Minibinder design against a Eubacteriales dihydroorotate dehydrogenase (quinone)

Target sequence, possibly one domain of the protein: MEHINKKYYDGFEGEPEIQIIYRKGDDSQILVMWEGYFDQIMRLINPDESGWTGLSYYYNMYLGWYEESPWKIEDLQMALKQFESINSQKLCSEAKEILVSICDMINEAISNNYELFIARE

Starting binder sequence: MSFRERVFEFFDDVLKNFPETDIEDLVEKSVKKFFELDFEVTEEGLETLVQVAQEIDKDSDLSPSEKYVFLLVYQEIKFQMKERIYRKRRR

The two are predicted to dock like this:
């Protein structure tokens, strides 16, 4: 039914969290992390001269990010490219593991034609 | 002067120094200056920063290179504001 990984939130109770929610038919996989780890990852996705696109635009420029979750990641191919562009050597070990997990979840969702959502709590 | 007006003025000053210098150096100095100017480091301040950034991002008078520098400065300021806001809650 539901598989929740909270490893990356342990020790941060009371602080904002990010959930990556993969819905696969009747089952769900949920990756939970301290928002600080997600912010460390997202700050490494740089804009180009046209700005950010897709997930990165939403994260950086959309006010609803703080109030209107969960929301669907609309372009999984673009999101995957954005995450794959990150030099993971700039990340601490926990954020590296999270990045690998996010990419794995996106690849699985693409391959199986399922959806991913992000929630902030 | 309101916080919102001060944020607009700050970014105007950043763009005034473009493009005769190393972009990386300009971004580093601009981010440092932002925090030296005692801007409000709260969730309300963060929301205002994002609102101002949206308005500047839509400004059709910015060249692609000016927009790029602005977004890099904004990105780092936002990141450091979030660290300061949420680090205070960490005990």
């Amino acid at each position: 039914m539901e598989h929740i990984n909270k490893k990356y939130y342990d020790g941060f109770e009371g602080e904002p969290e990010i959930q990556i929610i993969y819905r696969k038919g009747d089952d769900s996989q949920i990756l939970v992390m301290w928002e600080g780890y997600f912010d460390q990852i997202m700050r490494l996705i740089n804009p180009d001269e046209s700005g950010w696109t897709g997930l990165s635009y939403y994260y950086n420029m959309y006010l609803g990010w703080y109030e209107e979750s969960p929301w669907k990641i609309e372009d999984l191919q673009m999101a995957l490219k954005q995450f794959e562009s990150i030099n993971s050597q700039k990340l601490c070990s926990e954020a590296k593991e999270i990045l690998v997990s996010i990419c794995d979840m996106i690849n699985e969702a693409i391959s199986n034609n399922y959806e991913l959502f992000i929630a902030r709590e | 002067m309101s916080f919102r007006e001060r944020v607009f003025e700050f970014f105007d000053d950043v763009l005034k120094n473009f493009p005769e210098t190393d972009i990386e150096d300009l971004v580093e100095k601009s981010v440092k200056k932002f925090f030296e100017l005692d801007f409000e480091v709260t969730e309300e301040g963060l929301e205002t920063l994002v609102q101002v950034a949206q308005e500047i991002d839509k400004d059709s008078d910015l060249s692609p290179s000016e927009k790029y520098v602005f977004l890099l400065v904004y990105q780092e300021i936002k990141f450091q504001m979030k660290e300061r806001i949420y680090r205070k809650r960490r005990r």

The site combines a helical stretch of the target containing Glu35, Asp39 and Arg43, a loop running through Pro47, Glu49 and Trp52, and a patch around Asn60 and Met61. The binder meets it with helices 3 and 4. All structures and binding outcomes here are computational predictions, not experimental measurements. Each candidate makes swaps in the incumbent, the best binder so far, and is compared with it.

L46Q/A53W/Q54S, all in helix 3, is strongly disfavored by the calculation. Gln46 hydrogen-bonds to target Tyr62, whereas leucine rested on target Tyr66. Trp53 presses against the target's Trp52 and Met61, and Ser54 loses glutamine's hydrogen bond to the Met61 backbone. The pose shifts, perhaps to accommodate the bulky tryptophan. The starting design remains the incumbent.

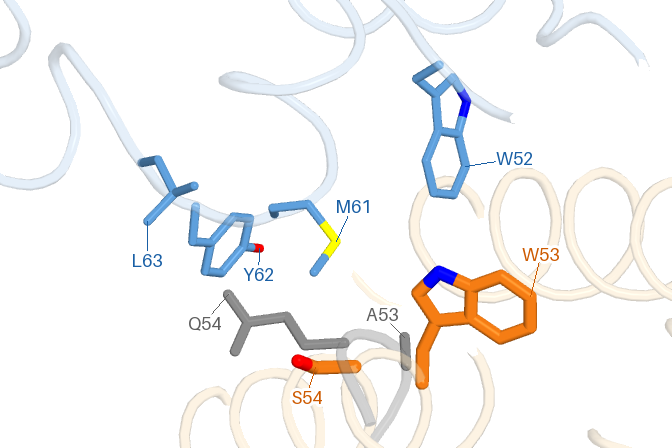
Q54S and A53W near target Trp52, Met61, Tyr62 and Leu63, with old side chains gray, new ones orange and target residues blue. Dashes in these pictures mark polar contacts in a single prediction; only those that persist from model to model count as bonds in the text.

With V31A/Q54R/K67M, predicted affinity increases. Arg54 hydrogen-bonds to the backbone of both Met61 and Tyr62 on the target, where glutamine reached only Met61. Met67 gives up lysine's bond to the target Ser50 backbone, and position 31 is outside the interface. Binder Leu46 and Val50 settle on Tyr62, and binder Glu47 no longer sits close to the like-charged target Glu67. Arginine's reach is a plausible cause, though it is not tested alone. This candidate becomes the incumbent.

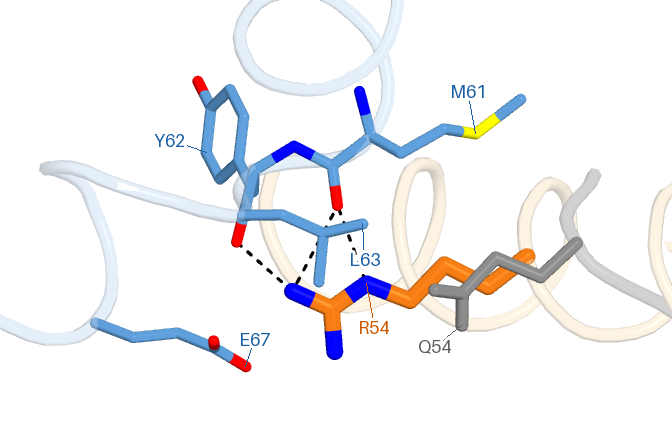
Q54R beside target Met61, Tyr62, Leu63 and Glu67.

P64K/L71F/K78G, in helix 4, is predicted to weaken binding. Lys64 lies against target Glu49 as proline did, Phe71 adds target Gly51 to leucine's contacts, and Gly78 loses lysine's hold on target Asn60. Helix 3 also lets go of target Tyr62. Glycine may loosen helix 4, or the larger ring may nudge the binder aside.

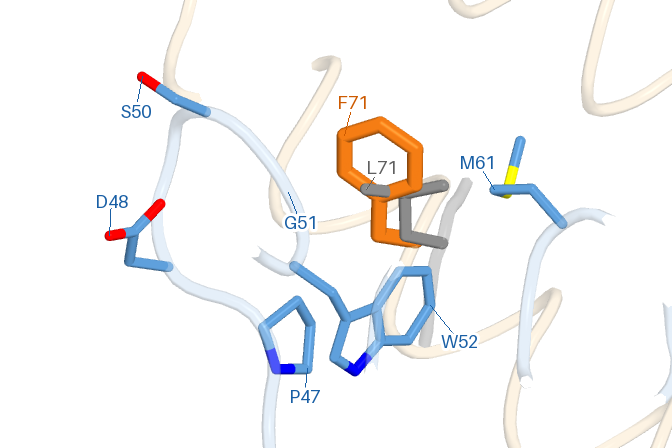
L71F among target Pro47, Gly51, Trp52 and Met61.

The calculation favors S65E/E83M. Glu65 has no lasting target contact, where serine grazed target Glu49, and Met83 only brushes target Gly36 and Asp39. Binder Tyr86, however, moves from the target's Pro16 onto Trp34 and Glu35, hydrogen-bonding to the latter. Removing a negative charge near this acidic patch may let the end of helix 4 settle. Both swaps are carried into the new incumbent.

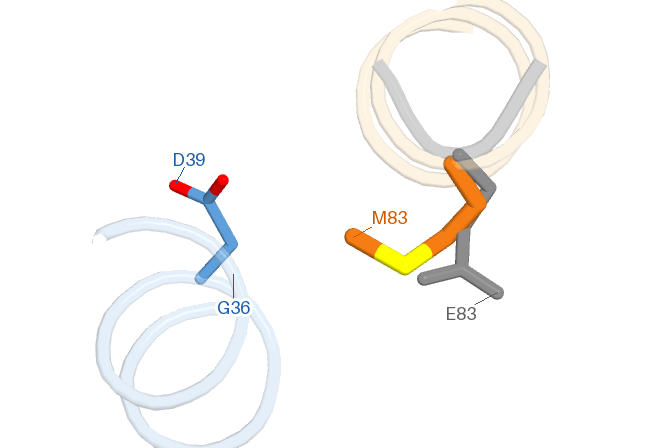
E83M next to target Gly36 and Asp39.

F18S/D38G leaves predicted affinity about the same. Both positions are in binder loops and make no sustained target contact before or after. Binder Leu46 slips off target Tyr62 at no apparent cost, suggesting that this contact matters little. The incumbent stays.

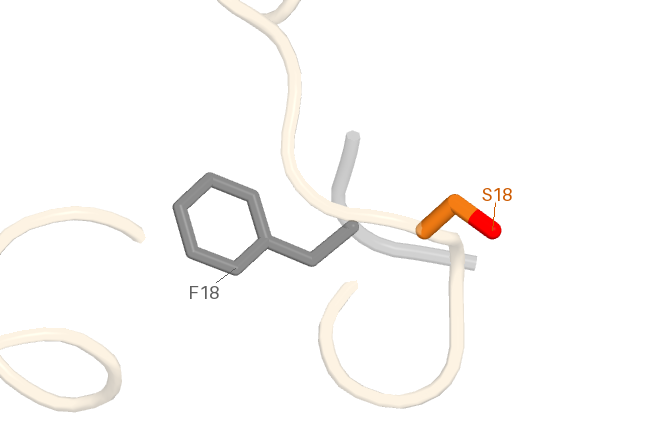
F18S, with no target residue close enough to draw.

L26V/Q51E/K88A is likewise neither favored nor disfavored by the calculation. These positions, in helices 2, 3 and 4, lack steady target contacts with either side chain. Binder Glu47 and Val50 pick up target Leu63 while Leu46 leaves target Tyr62, and the swaps are not kept.

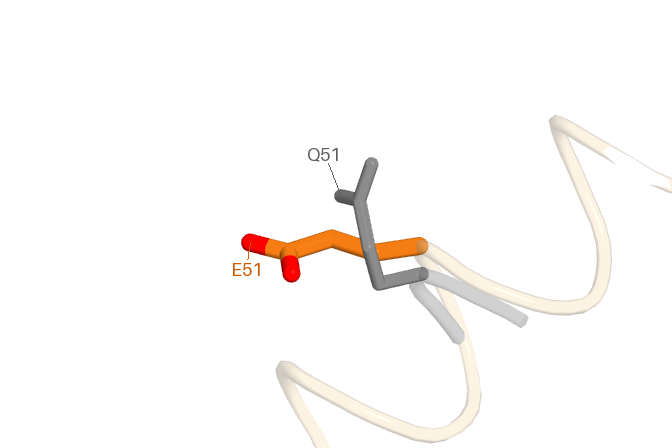
Q51E, with no target residue within drawing range.

Predicted affinity decreases with P64A/E76D/R89E. Ala64 still meets target Glu49, but the shorter Asp76 loses glutamate's salt bridge to target Arg43, and Glu89 loses arginine's bridge to target Glu15. Binder Tyr86 also drifts from Trp34 back to Pro16 on the target. The broken charge pairs are the likeliest explanation, though their shares cannot be separated.

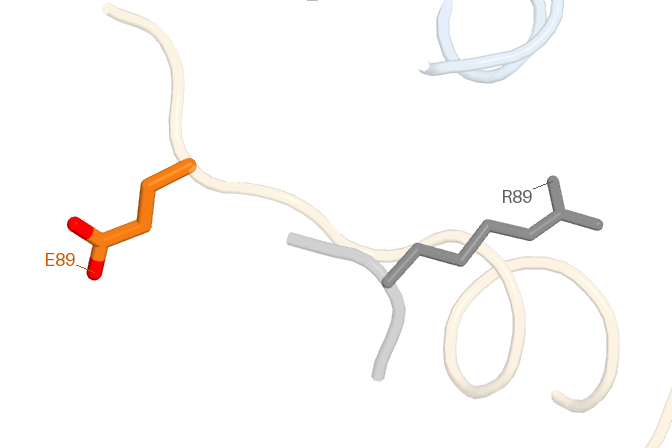
R89E, with the old binder laid onto the new pose and no target residue near enough to draw.

Y68H/L71A/F79L is predicted to impair binding severely. All three helix 4 side chains shrink. His68 still contacts the target's Pro47 to Glu49 stretch, Ala71 still meets target Pro47 and Trp52, and Leu79 keeps target Asp39 and Arg43 but loses Gln40. Since the partners change so little, the cost may lie in covering them with less nonpolar surface.

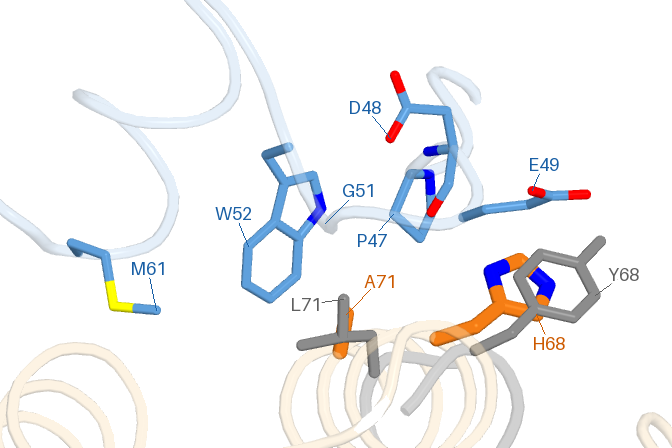
Y68H and L71A against target Pro47, Asp48, Glu49 and Trp52.

The calculation also strongly disfavors L72F/Y74T/K82P. In the incumbent, Leu72 rests on target Pro47, Tyr74 lies against target Trp52 and Met61 while bonding to the Asn60 backbone, and Lys82 pairs with target Glu35 and Asp39. The model finds no reliable placement for this candidate, so its contacts are unknown. Proline could disrupt helix 4, and threonine lacks tyrosine's reach.

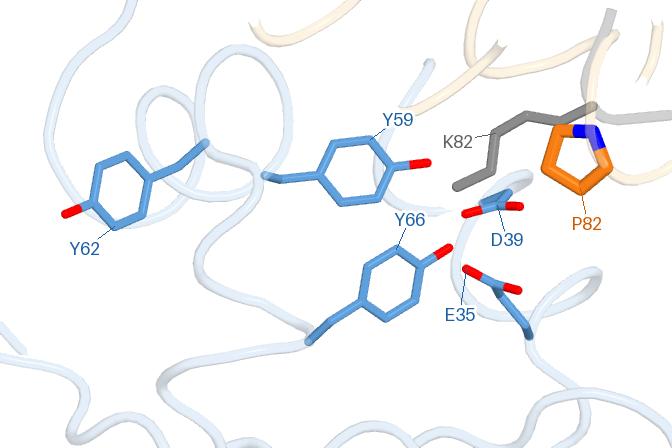
K82P with target Glu35, Asp39, Tyr59, Tyr62 and Tyr66.

K78S/Y86H/R89N makes little difference to predicted affinity. Ser78 lets go of target Asn60, and Asn89 loses the bridge to target Glu15, which binder Arg90 takes over. His86 preserves tyrosine's packing on target Trp34, Glu35 and Gly36 and its hydrogen bond to Asp39. A polar ring and a neighboring arginine may be adequate substitutes, and the Asn60 contact looks dispensable. The incumbent is unchanged.

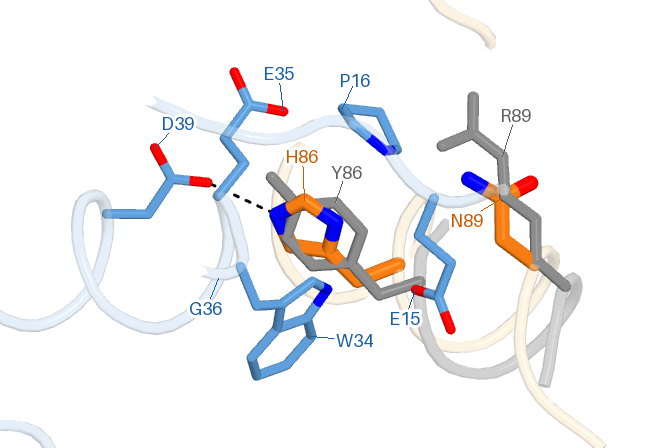
Y86H and R89N near target Glu15, Pro16, Trp34, Glu35 and Asp39.

P64A/M67R is predicted neither to strengthen nor to weaken binding. Ala64 only skims target Glu49, against which proline packed, and Arg67 loses methionine's faint contact with that residue. This neutral result suggests that P64A was not the main cost when combined with E76D/R89E.

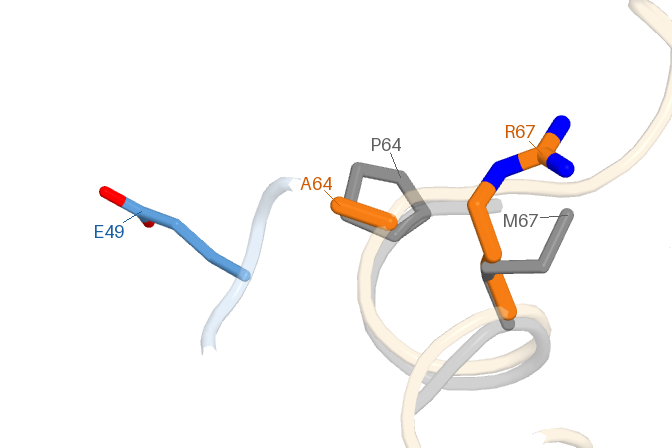
P64A and M67R beside target Glu49.

For F3L/M67R, predicted affinity again holds level. Position 3, in helix 1, is away from the interface, and Arg67 grazes target Glu49 much as methionine does, forming no salt bridge despite their opposite charges. Neither this candidate nor the previous one is adopted.

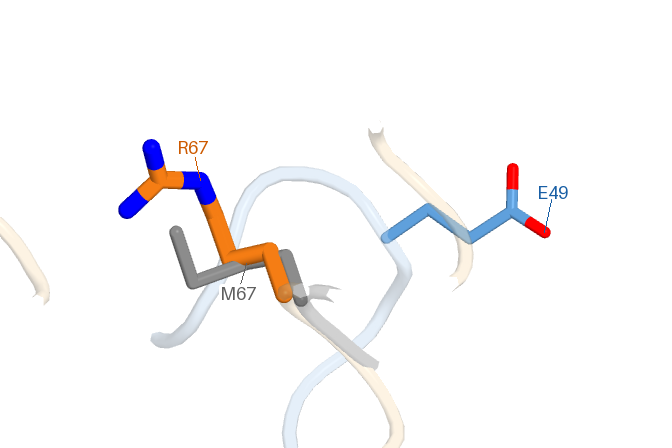
M67R and target Glu49.

V50L/Y68R/F79Q causes a large decrease in predicted affinity. Leu50 only brushes target Met61, where valine sat against both Met61 and Tyr62. Arg68 gives up tyrosine's packing along the target's Pro47 to Glu49 stretch. Gln79 keeps target Arg43 and hydrogen-bonds to target Tyr59, but leaves Asp39 and Gln40. Flexible polar chains probably replace the two aromatic rings poorly, although V50L may contribute.

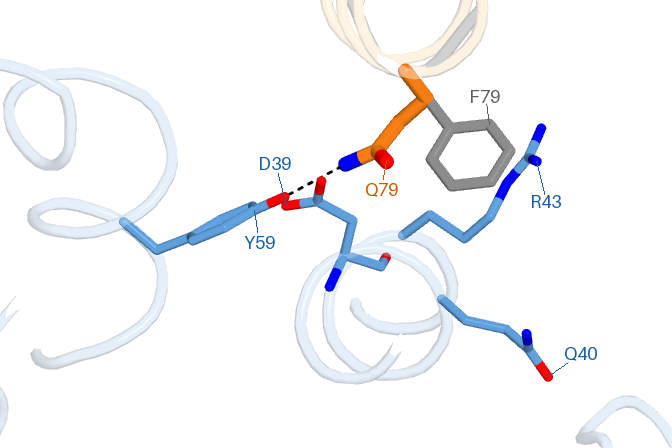
F79Q among target Asp39, Gln40, Arg43 and Tyr59.

L46V/Q75D has no clear predicted effect on binding and is not retained. Val46 meets target Tyr62 as leucine does. Asp75 stays against target Trp52 but loses glutamine's hydrogen bonds to the backbone of target Arg43 and Ile45. Those bonds appear less important than they look, or a negative charge near Arg43 compensates.

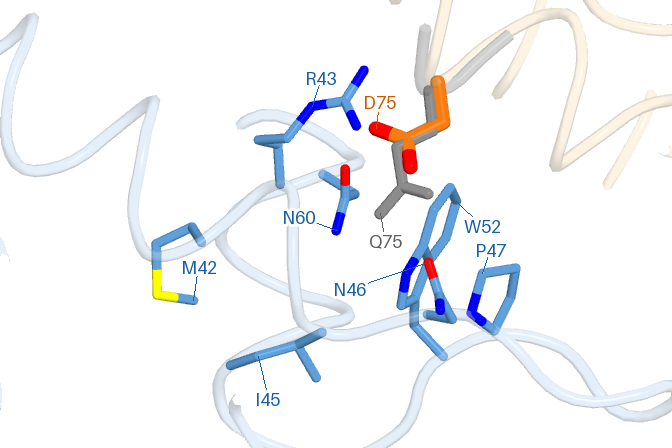
Q75D near target Arg43, Ile45, Asn46 and Trp52.

Q75R/Y86W is predicted to weaken binding greatly. Arg75 keeps glutamine's backbone bonds and adds one to target Asn46, but it lies against the positively charged target Arg43, and binder Tyr68 loses target Asp48 and Glu49. Trp86 contacts target Glu15 and Trp34, giving up tyrosine's hydrogen bonds to Glu35 and Asp39. Crowding or repulsion at 75 and lost bonds at 86 could both matter.

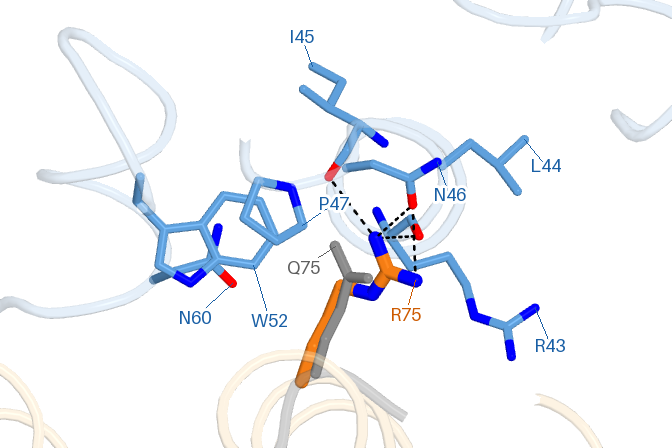
Q75R beside target Arg43, Ile45, Asn46 and Trp52.

Q75R/E76K is disfavored by the calculation. Arg75 makes the same contacts as in the previous candidate, while Lys76 loses glutamate's salt bridge to target Arg43. Binder Tyr74 also comes off target Trp52. Both swaps add positive charge near an arginine, a plausible liability.

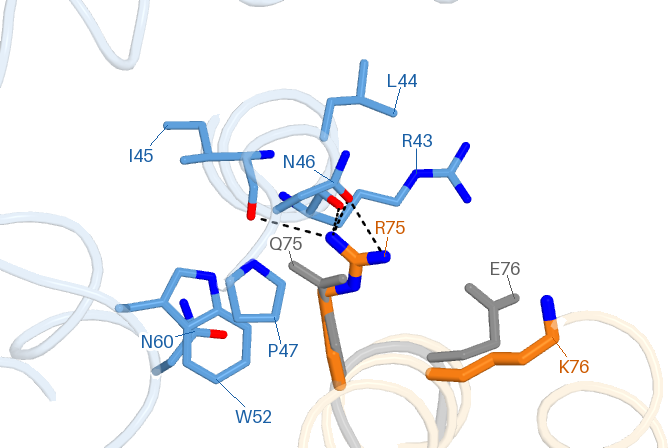
Q75R and E76K with target Arg43, Ile45, Asn46 and Trp52.

With R54L/F79A/Y86F, predicted affinity decreases. Leu54 cannot make arginine's bonds to the backbone of target Met61 and Tyr62, and Ala79 keeps only target Arg43 of phenylalanine's partners. Phe86, lacking a hydroxyl, trades target Glu35 and Asp39 for Phe12 and Glu15. Each swap removes a plausible anchor, so none can be singled out.

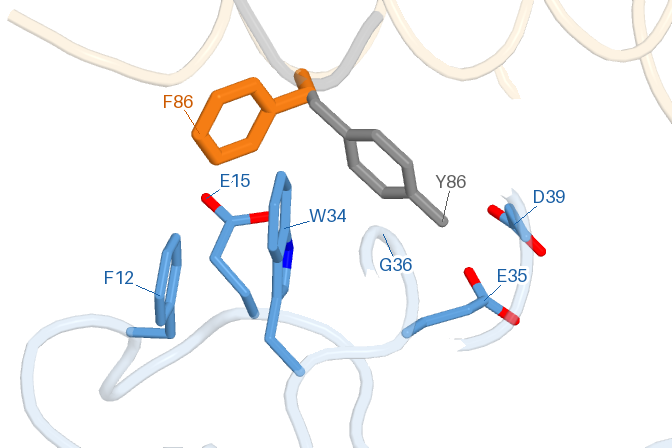
Y86F among target Phe12, Glu15, Trp34, Glu35 and Asp39.

M67R/K82N leaves predicted affinity essentially unchanged, and the incumbent stands. Arg67, like methionine, just skims target Glu49. Asn82 loses lysine's salt bridges to target Glu35 and Asp39, while binder Arg90 gains one to target Glu15. Either that compensates, or the lysine's bridges contribute little.

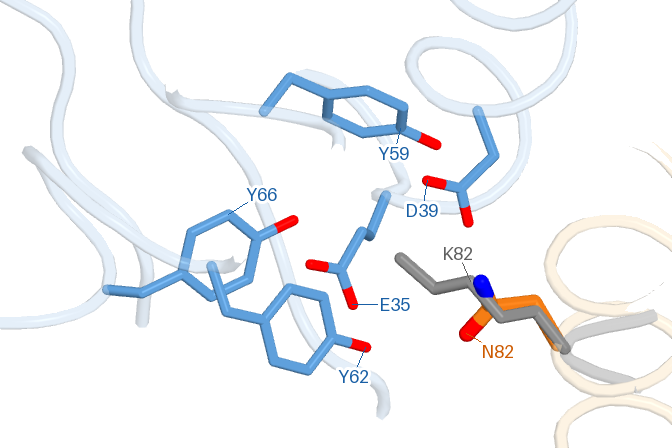
K82N near target Glu35, Asp39, Tyr59 and Tyr62.

The best design overall carries V31A/Q54R/S65E/K67M/E83M. It is predicted to bind more strongly than the start, with a confidently modelled interface.

Final binder sequence: MSFRERVFEFFDDVLKNFPETDIEDLVEKSAKKFFELDFEVTEEGLETLVQVAREIDKDSDLSPEEMYVFLLVYQEIKFQMKMRIYRKRRR

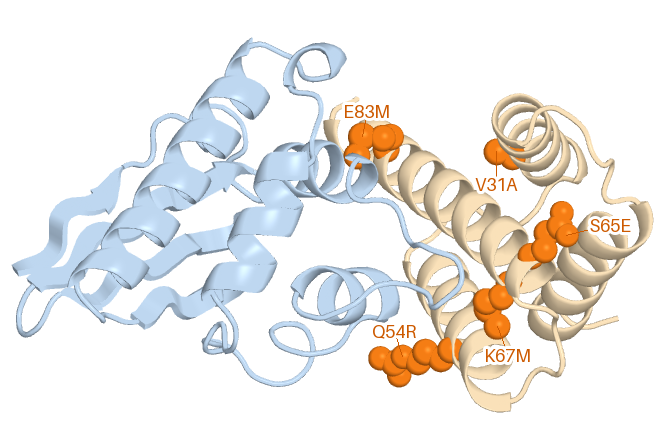
The final complex, with the target pale blue, the binder pale orange and side chains that differ from the start as orange spheres.

The predictions favor an intact helix 4 laying large side chains along the target: binder Tyr68 on the Pro47 to Glu49 loop, Leu71 and Leu72 on Pro47, Tyr74 against Trp52 and Met61, and Phe79 over Asp39, Gln40 and Arg43. On helix 3, they favor a compact Val50 against target Met61 and Tyr62, and the long hydrogen-bond donor Arg54 reaching their backbone. These preferences are inferred from grouped swaps.

Among polar contacts, the predictions favor glutamate at binder position 76 for target Arg43, tyrosine or histidine at 86 for target Asp39, and an arginine at 89 or 90 for target Glu15. Uncharged methionine at 83 may also suit the acidic patch. Binder positions 46, 64, 67, 78 and 82 tolerate some change, and 75 accepts glutamine or aspartate. The candidates suggest avoiding positive charge at 75 and 76, tryptophan at 53, rings at 86 that lose the bond to target Asp39, smaller or more polar residues at 68, 71, 74 and 79, and proline or glycine in the middle of helix 4.